The target, an orphan protein from Pseudoalteromonas, is modelled with this sequence: MLENTKLIDLVFGRIVKTVLKLILKFLQQNAEHIYCEFSMSYNYNGSLIQIAHPVQSISVNKSNVIFADKTGLKNTRFATNSDARLFVNWLKTS

The binder is a nanobody, numbered sequentially along its chain, that starts as: QVQLVESGGGLVQPGGSLRLSCAASGFTSDNIDMGWYRQAPGKQRELVARFKSGGRTEYADSVKGRFTISGDNAKNTVYLQMNSLKPEDTAVYYCNAIERLSSPRVRSISYWGQGTQVTVSS

Here is the predicted structure of the unmutated complex.
Amino acid sequence: MLENTKLIDLVFGRIVKTVLKLILKFLQQNAEHIYCEFSMSYNYNGSLIQIAHPVQSISVNKSNVIFADKTGLKNTRFATNSDARLFVNWLKTS
Amino acid sequence: QVQLVESGGGLVQPGGSLRLSCAASGFTSDNIDMGWYRQAPGKQRELVARFKSGGRTEYADSVKGRFTISGDNAKNTVYLQMNSLKPEDTAVYYCNAIERLSSPRVRSISYWGQGTQVTVSS
Repeated sequence: MLENTKLIDLVFGRIVKTVLKLILKFLQQNAEHIYCEFSMSYNYNGSLIQIAHPVQSISVNKSNVIFADKTGLKNTRFATNSDARLFVNWLKTS
Repeated sequence: QVQLVESGGGLVQPGGSLRLSCAASGFTSDNIDMGWYRQAPGKQRELVARFKSGGRTEYADSVKGRFTISGDNAKNTVYLQMNSLKPEDTAVYYCNAIERLSSPRVRSISYWGQGTQVTVSS
């Protein structure tokens, strides 16, 4: 029984090490996605625009900005083309 | 800031030709694809032609052999030479640019021009 206990411990240690390696590999492969799932907000004249990173795409048409983030499509309309461009630039750099 | 400046639209008879131009500036990436879409009244916007970084081109089947897209990679400018125009080519033509980013937070940004009217009428 004691000799079998040592063998079981050795096999168990190998299994745990293998599982830990797989978990670490999975975390490494998804680190970019996990890191990018951070939520942020942009204040536009007292109104908050919520952004759930990652943002897959942004479409800019005059003062209208449509973007696809983690929660889906969002359509935001700004008063001016300049306001829309500021928001897009903030998204690019944040 | 990104700007798209379109020119070259107008009224032309069937069989005629037009050349559209779109000059773009203000990108922060060097991975830019540019092209032309069109939208006729009551129809969905459709791809006409795309000029990719690296010089590869793509055309809608309906314009192959009649339209030629070309570009100057150094100037972020694309041209659409439209020959043998047909009434079915009547539409608003939109310049489109796709800026692809290396950032994991924002993957791409699509910019649209104001559009230029092309009318082919006898």

The site combines a target strand running from Q56 to N61 with a helix carrying R85, V88, L91 and K92. The binder's CDR3 loop lies along the strand, pairing backbone to backbone, and reaches toward the helix with its side chains. All structures and binding effects here are computed, not measured. Each trial mutates the parent sequence, meaning the best binder so far, and is compared with it.

What does R105→V + R107→Y + S108→Y do, given that R105 touches target H53, V55 and S94, R107 hydrogen-bonds to target V55 and Q56, and S108 pairs with the backbone of target I58? The combination is predicted to be deleterious, and the starting design stays. The variant cannot be placed reliably, so its contacts are unknown. Removing both arginines' side-chain hydrogen bonds may contribute.

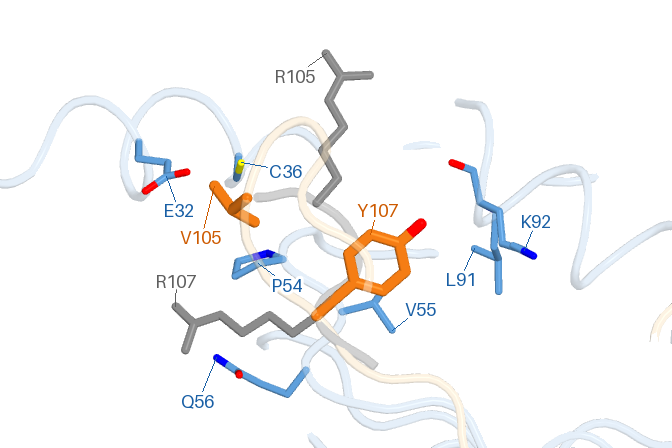
R105→V + R107→Y is laid onto the parent's pose near target V55, Q56 and K92, with old side chains gray, new ones orange and target residues blue. In every panel, a dashed line is a polar contact in that particular model; a bond that most other predictions lack is treated as absent in the text.

How does V106→P + I109→V fare, when V106 rests against target I58 and L91, and I109 against target I58, V88 and K92? This pair is predicted to be beneficial and enters the parent sequence. P106 now meets target Y35, while V109 keeps I58 and K92. Binder R105 and R107 lose their backbone bonds to target V55, but R107 and Y111 gain hydrogen bonds to target K92. Rigid proline, smaller valine or both may settle the loop against the helix.

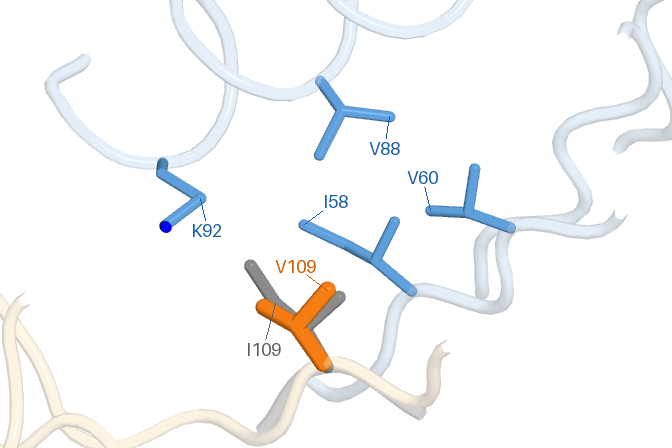
I109→V is shown with target I58, V60, V88 and K92.

Binder S108 pairs with the backbone of target Q56 and I58, while Y111 touches target V60 and hydrogen-bonds to K92. What follows from S108→V + Y111→D? The predicted effect is deleterious, so neither is kept. V108 preserves the pairing, and D111 still touches V60 while forming a salt bridge with target R85. That exchange may not repay the loss of tyrosine's ring and its bond to K92.

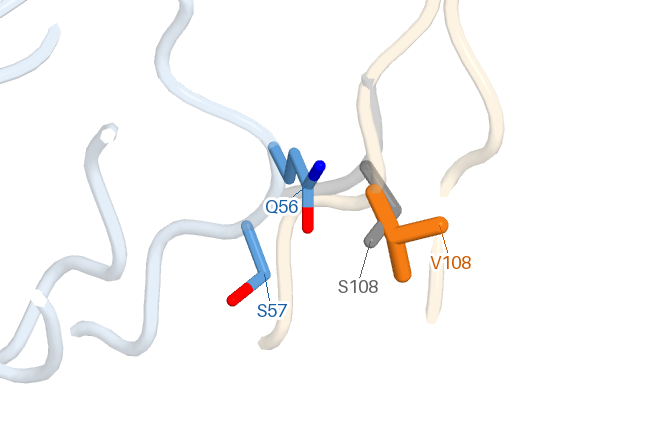
S108→V is shown beside target Q56 and S57.

What about E99→D + S110→A + Y111→N? E99 forms a salt bridge with target K92, S110 lies along target I58 to V60, and Y111 spans target V60 and K92. The trial is predicted to be strongly deleterious. No dependable pose emerges, but all three side chains shrink, and aspartate and asparagine may be too short to reach K92.

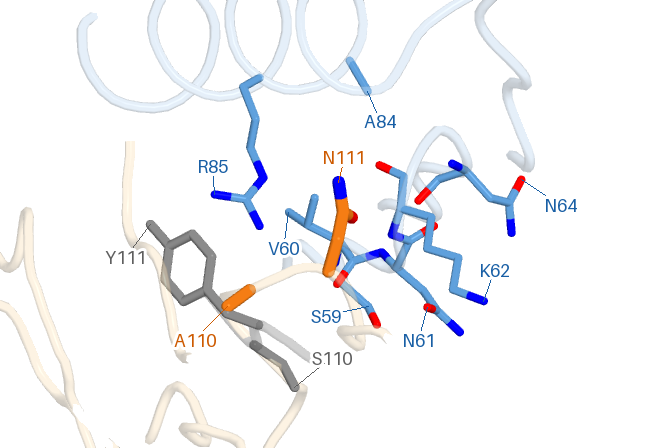
S110→A + Y111→N is laid onto the parent's pose near target S59, V60 and R85.

How does the binder respond to E99→W + S108→I, at the salt bridge to target K92 and the backbone pairing with target Q56 and I58? The prediction is strongly deleterious, and the binder's placement becomes uncertain. Tryptophan cannot offer lysine a negative charge, a plausible cause, although isoleucine may share the blame.

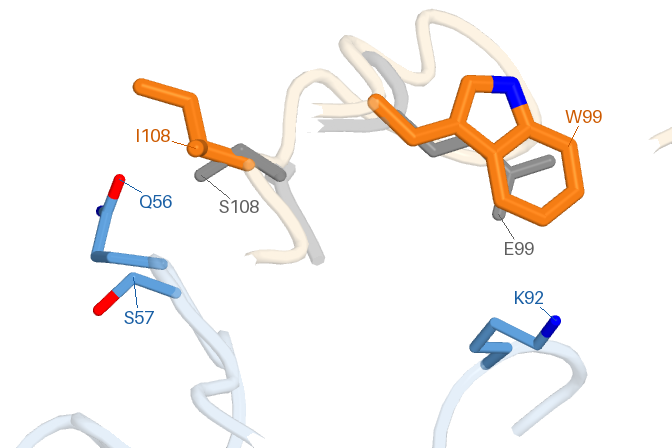
E99→W + S108→I appears with target Q56, S57 and K92.

Binder L101 leans on target K92, P104 grazes target K92 to S94, and S108 pairs with the target strand. Where does L101→M + P104→L + S108→G lead? It is predicted to be strongly deleterious, with no trustworthy complex to inspect. Removing a proline and adding a glycine both free the backbone, which could make the pairing conformation harder to hold.

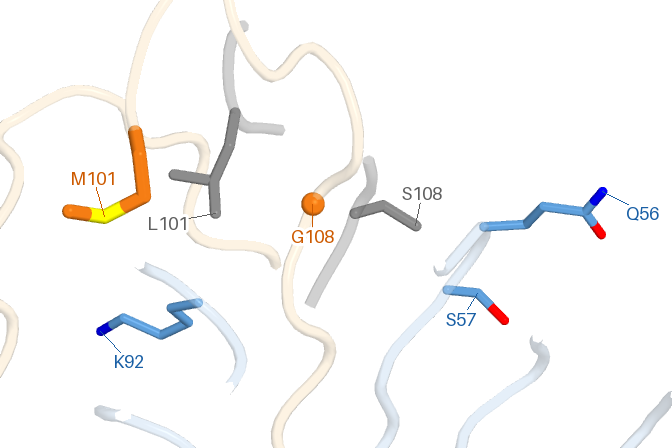
L101→M + S108→G appears with target Q56, S57 and K92.

What happens with P104→L + R105→Q, where P104 only skims the target and R105 touches target Y35 and hydrogen-bonds to the backbone of S94? These mutations are predicted to be deleterious and are dropped. L104 brushes target E32, Q105 finds no lasting partner, and binder R107 stops resting on target Q56. Arginine's length may help tether this end of the loop.

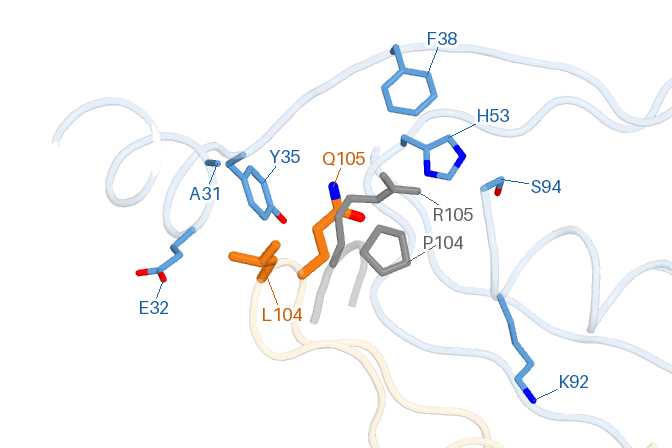
P104→L + R105→Q is shown among target E32, Y35, H53 and S94.

Does S103→Y + S108→T matter, when S103 has no stable target contact and S108 meets target Q56 and I58 through its backbone? The pair is predicted to be beneficial, and both mutations join the parent sequence. Y103 also lacks a stable contact and T108 makes the same backbone bonds, so contacts do not explain the gain. Threonine's preference for strands might help, but its effect cannot be separated from tyrosine's.

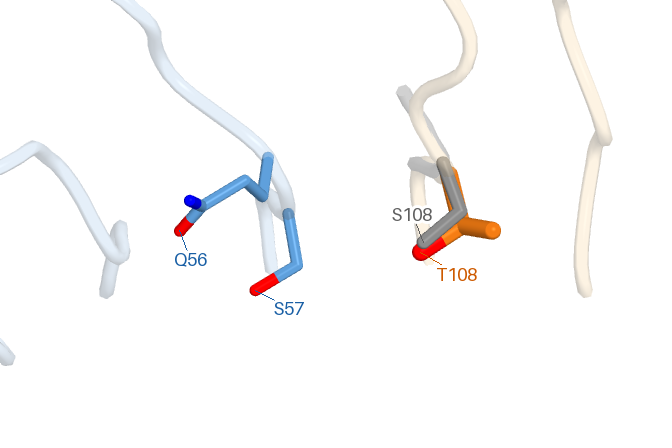
S108→T is shown beside target Q56 and S57.

Binder E99, V109 and Y111 all contact target K92, with V109 also against target I58 and Y111 against V60. What comes of E99→Q + V109→I + Y111→N? A strongly deleterious effect is predicted, without a reliable pose. Neutralizing the glutamate, enlarging the valine and removing the ring may together disrupt the surroundings of K92.

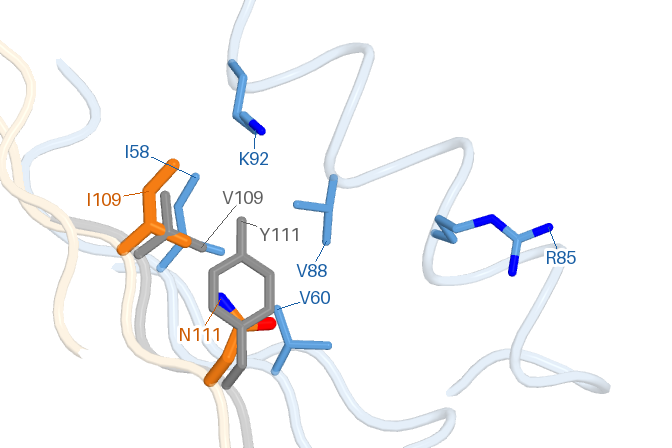
V109→I + Y111→N appears with target I58, V60, R85 and K92.

And L101→F + T108→S + V109→I, where L101 touches target K92, T108 pairs with the target strand, and V109 sits against target I58 and K92? This too is predicted to be strongly deleterious, and the new contacts cannot be assigned. Two of the mutations restore starting residues, so they may undo what the earlier gains relied on.

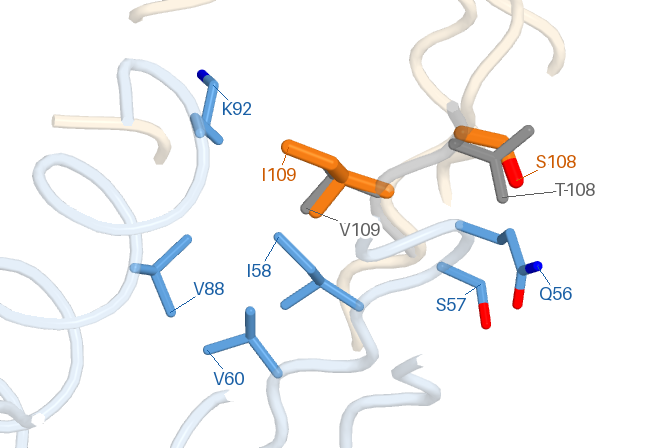
T108→S + V109→I is laid onto the parent's pose near target Q56, I58 and K92.

What is the effect of P104→K + V109→T, with P104 now making no consistent contact and V109 lying against target I58 and K92? It is predicted to be strongly deleterious, leaving the binding geometry unresolved. Threonine resembles valine in shape but would bring a hydroxyl beside the nonpolar I58. Losing the proline could also loosen the loop.

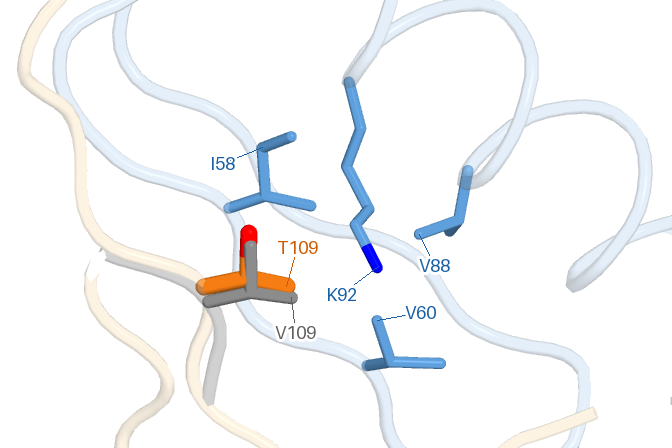
V109→T is shown with target I58, V60, V88 and K92.

How does T108→Q + V109→I compare, given T108's backbone bonds to target Q56 and I58 and V109's contact with target I58 and K92? The computed effect is strongly deleterious. Both new residues keep the same partners, so the contacts offer no explanation. Isoleucine's extra carbon may fit less well, in line with the other trials that restore it, though glutamine could also matter.

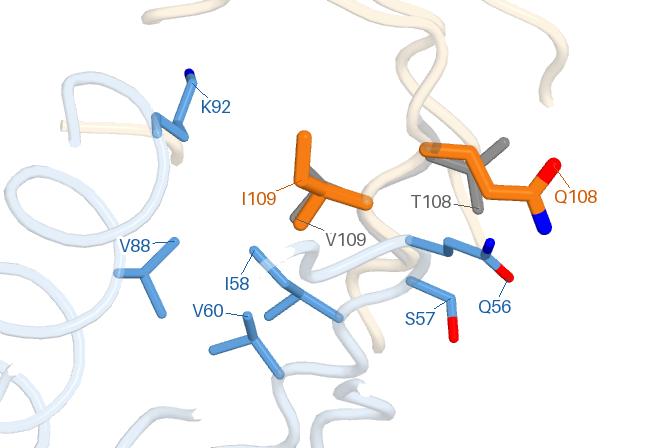
T108→Q + V109→I appears with target Q56, I58, V88 and K92.

Binder R100 has no lasting target contact, L101 touches target K92, and R107 touches target Q56 and hydrogen-bonds to the backbone of K92. What does R100→K + L101→F + R107→L bring? It is predicted to be beneficial and becomes the parent sequence. K100 remains without a partner, F101 rests on K92, and L107 contacts target V55, Q56, S57, I58 and K92. Binder Y111 also reaches target R85. Leucine fitting between strand and helix is a likely reason, although the trial does not isolate it.

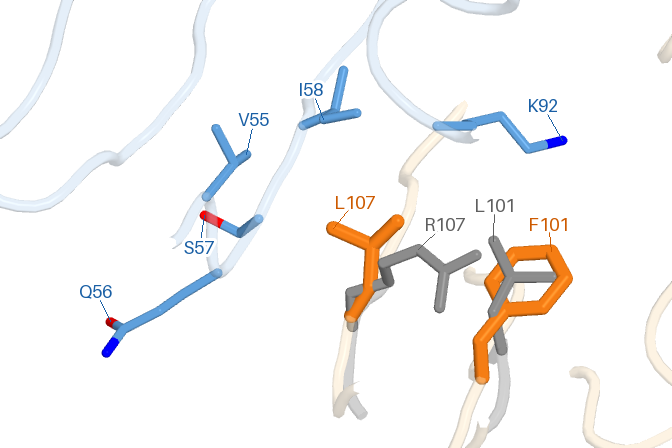
L101→F + R107→L is shown with target V55, Q56, S57, I58 and K92.

What of E99→W + L107→K + S110→V, where E99 pairs with the charge of target K92, L107 lies between the target's strand and helix, and S110 follows target I58 to V60? The set is predicted to be strongly deleterious and yields no convincing pose. Removing a negative charge near K92 while adding a positive one probably makes that lysine harder to accommodate.

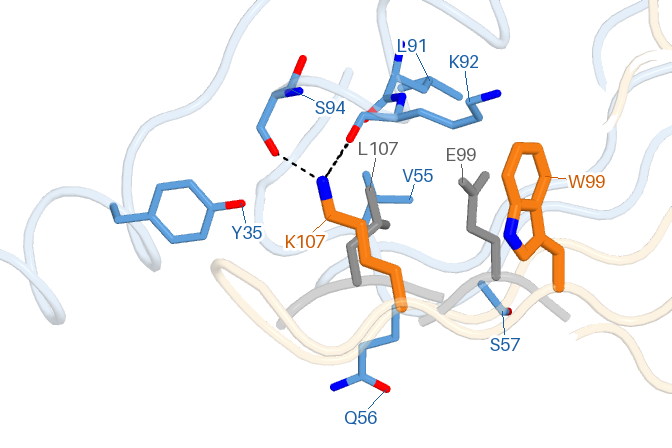
E99→W + L107→K appears with target V55, Q56, L91 and K92.

Binder S102 has no stable partner on the target, while V109 touches target I58 and K92. How does S102→K + V109→E turn out? The prediction is strongly deleterious. K102 finds no partner either, and E109 keeps valine's contacts while forming a salt bridge with K92. Binder S110 gains a hydrogen bond to target S59, but binder E99 and F101 lose K92, and binder V2 loses its bond to target R85. The new glutamate seems to compete for an already engaged lysine while putting charge beside nonpolar I58.

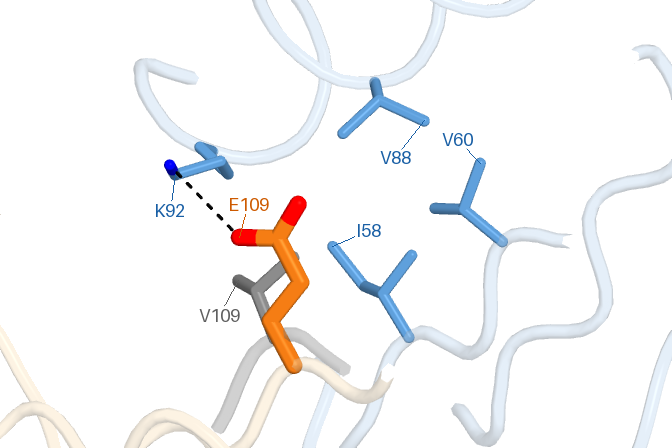
V109→E is shown with target I58, V60, V88 and K92.

What results from S102→A + L107→Y + T108→N, with S102 largely free of the target, L107 against target V55 to I58 and K92, and T108 paired with target Q56 and I58? The trial is predicted to be strongly deleterious. A102 stays free, Y107 touches only Q56, and N108 pairs only with I58. Binder R105 gains target P54 but loses its bond to S94, and binder Y111 leaves target R85. Tyrosine may be too bulky for the space leucine fills.

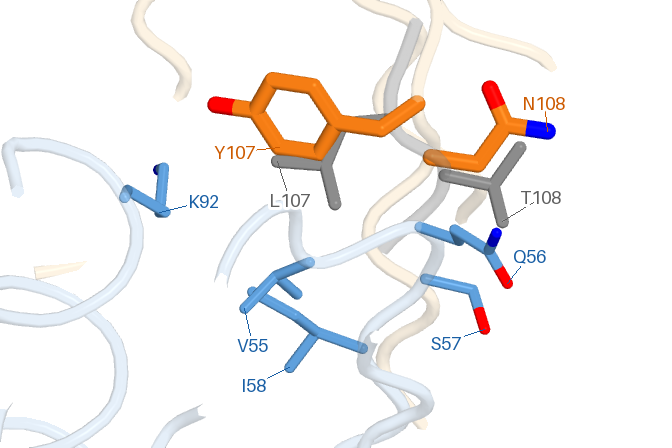
L107→Y + T108→N appears with target V55, Q56, I58 and K92.

Binder T108 pairs with the target strand, and Y111 lies against target V60 and R85 while hydrogen-bonding to K92. What does T108→I + Y111→N change? It is predicted to be strongly deleterious. I108 retains the backbone bonds, but N111 only grazes V60, and binder E99 loses its salt bridge to K92. The tyrosine probably supplies contact surface and helps position that lysine.

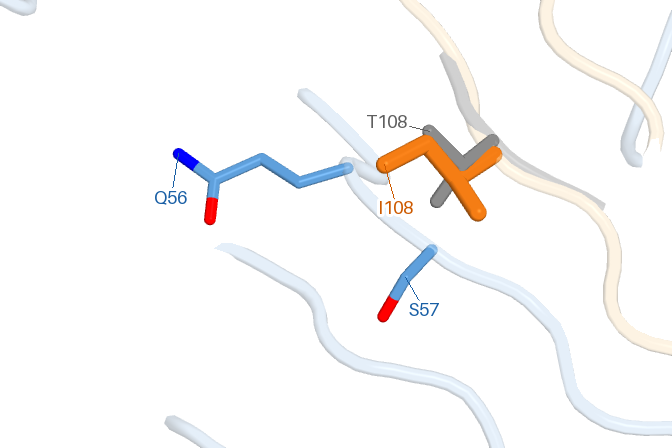
T108→I is shown beside target Q56 and S57.

How does P104→M + T108→V perform, when P104 brushes target A31 and T108 pairs with target Q56 and I58? A deleterious effect is predicted, so the parent sequence stands. M104 has no stable contact and V108 keeps the pairing. Binder R105 gains a bond to target K92 and binder Q114 meets target K62, while Y111 loses target R85. The cause is unclear, but valine also favors strands, so threonine's hydroxyl or the lost proline may matter.

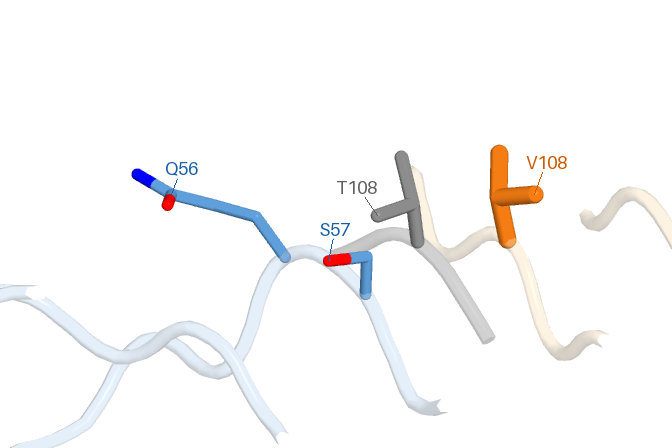
T108→V is shown beside target Q56 and S57.

The best design carries R100→K + L101→F + S103→Y + V106→P + R107→L + S108→T + I109→V, together predicted to be strongly beneficial relative to the start. Its sequence is: QVQLVESGGGLVQPGGSLRLSCAASGFTSDNIDMGWYRQAPGKQRELVARFKSGGRTEYADSVKGRFTISGDNAKNTVYLQMNSLKPEDTAVYYCNAIEKFSYPRPLTVSYWGQGTQVTVSS

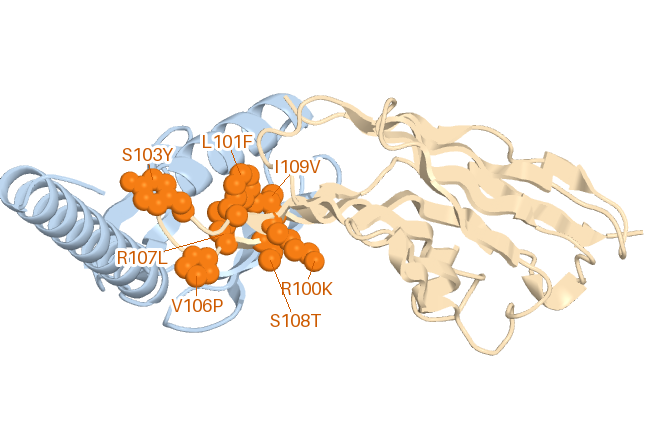
The final complex shows the target in pale blue and the binder in pale orange, with side chains that differ from the start as orange spheres.

The predictions favor a binder that pairs with the target strand through the backbones of T108, S110 and W112 and surrounds target K92 with complementary side chains. On the binder, that means glutamate at 99 for the salt bridge, a hydrophobic residue at 101, leucine at 107 between strand and helix, a compact nonpolar valine at 109, and tyrosine at 111 to reach target V60, R85 and K92. They also lean toward arginine at 105, threonine at 108 and prolines at 104 and 106, though each preference is inferred from mutations made in groups.

The predictions disfavor combinations that replace binder E99, shrink Y111, put a larger, polar or charged residue at 109, or swap L107 for lysine or tyrosine. Neither intact backbone pairing nor a new salt bridge ensures better predicted binding when the side chains around target K92 are disturbed.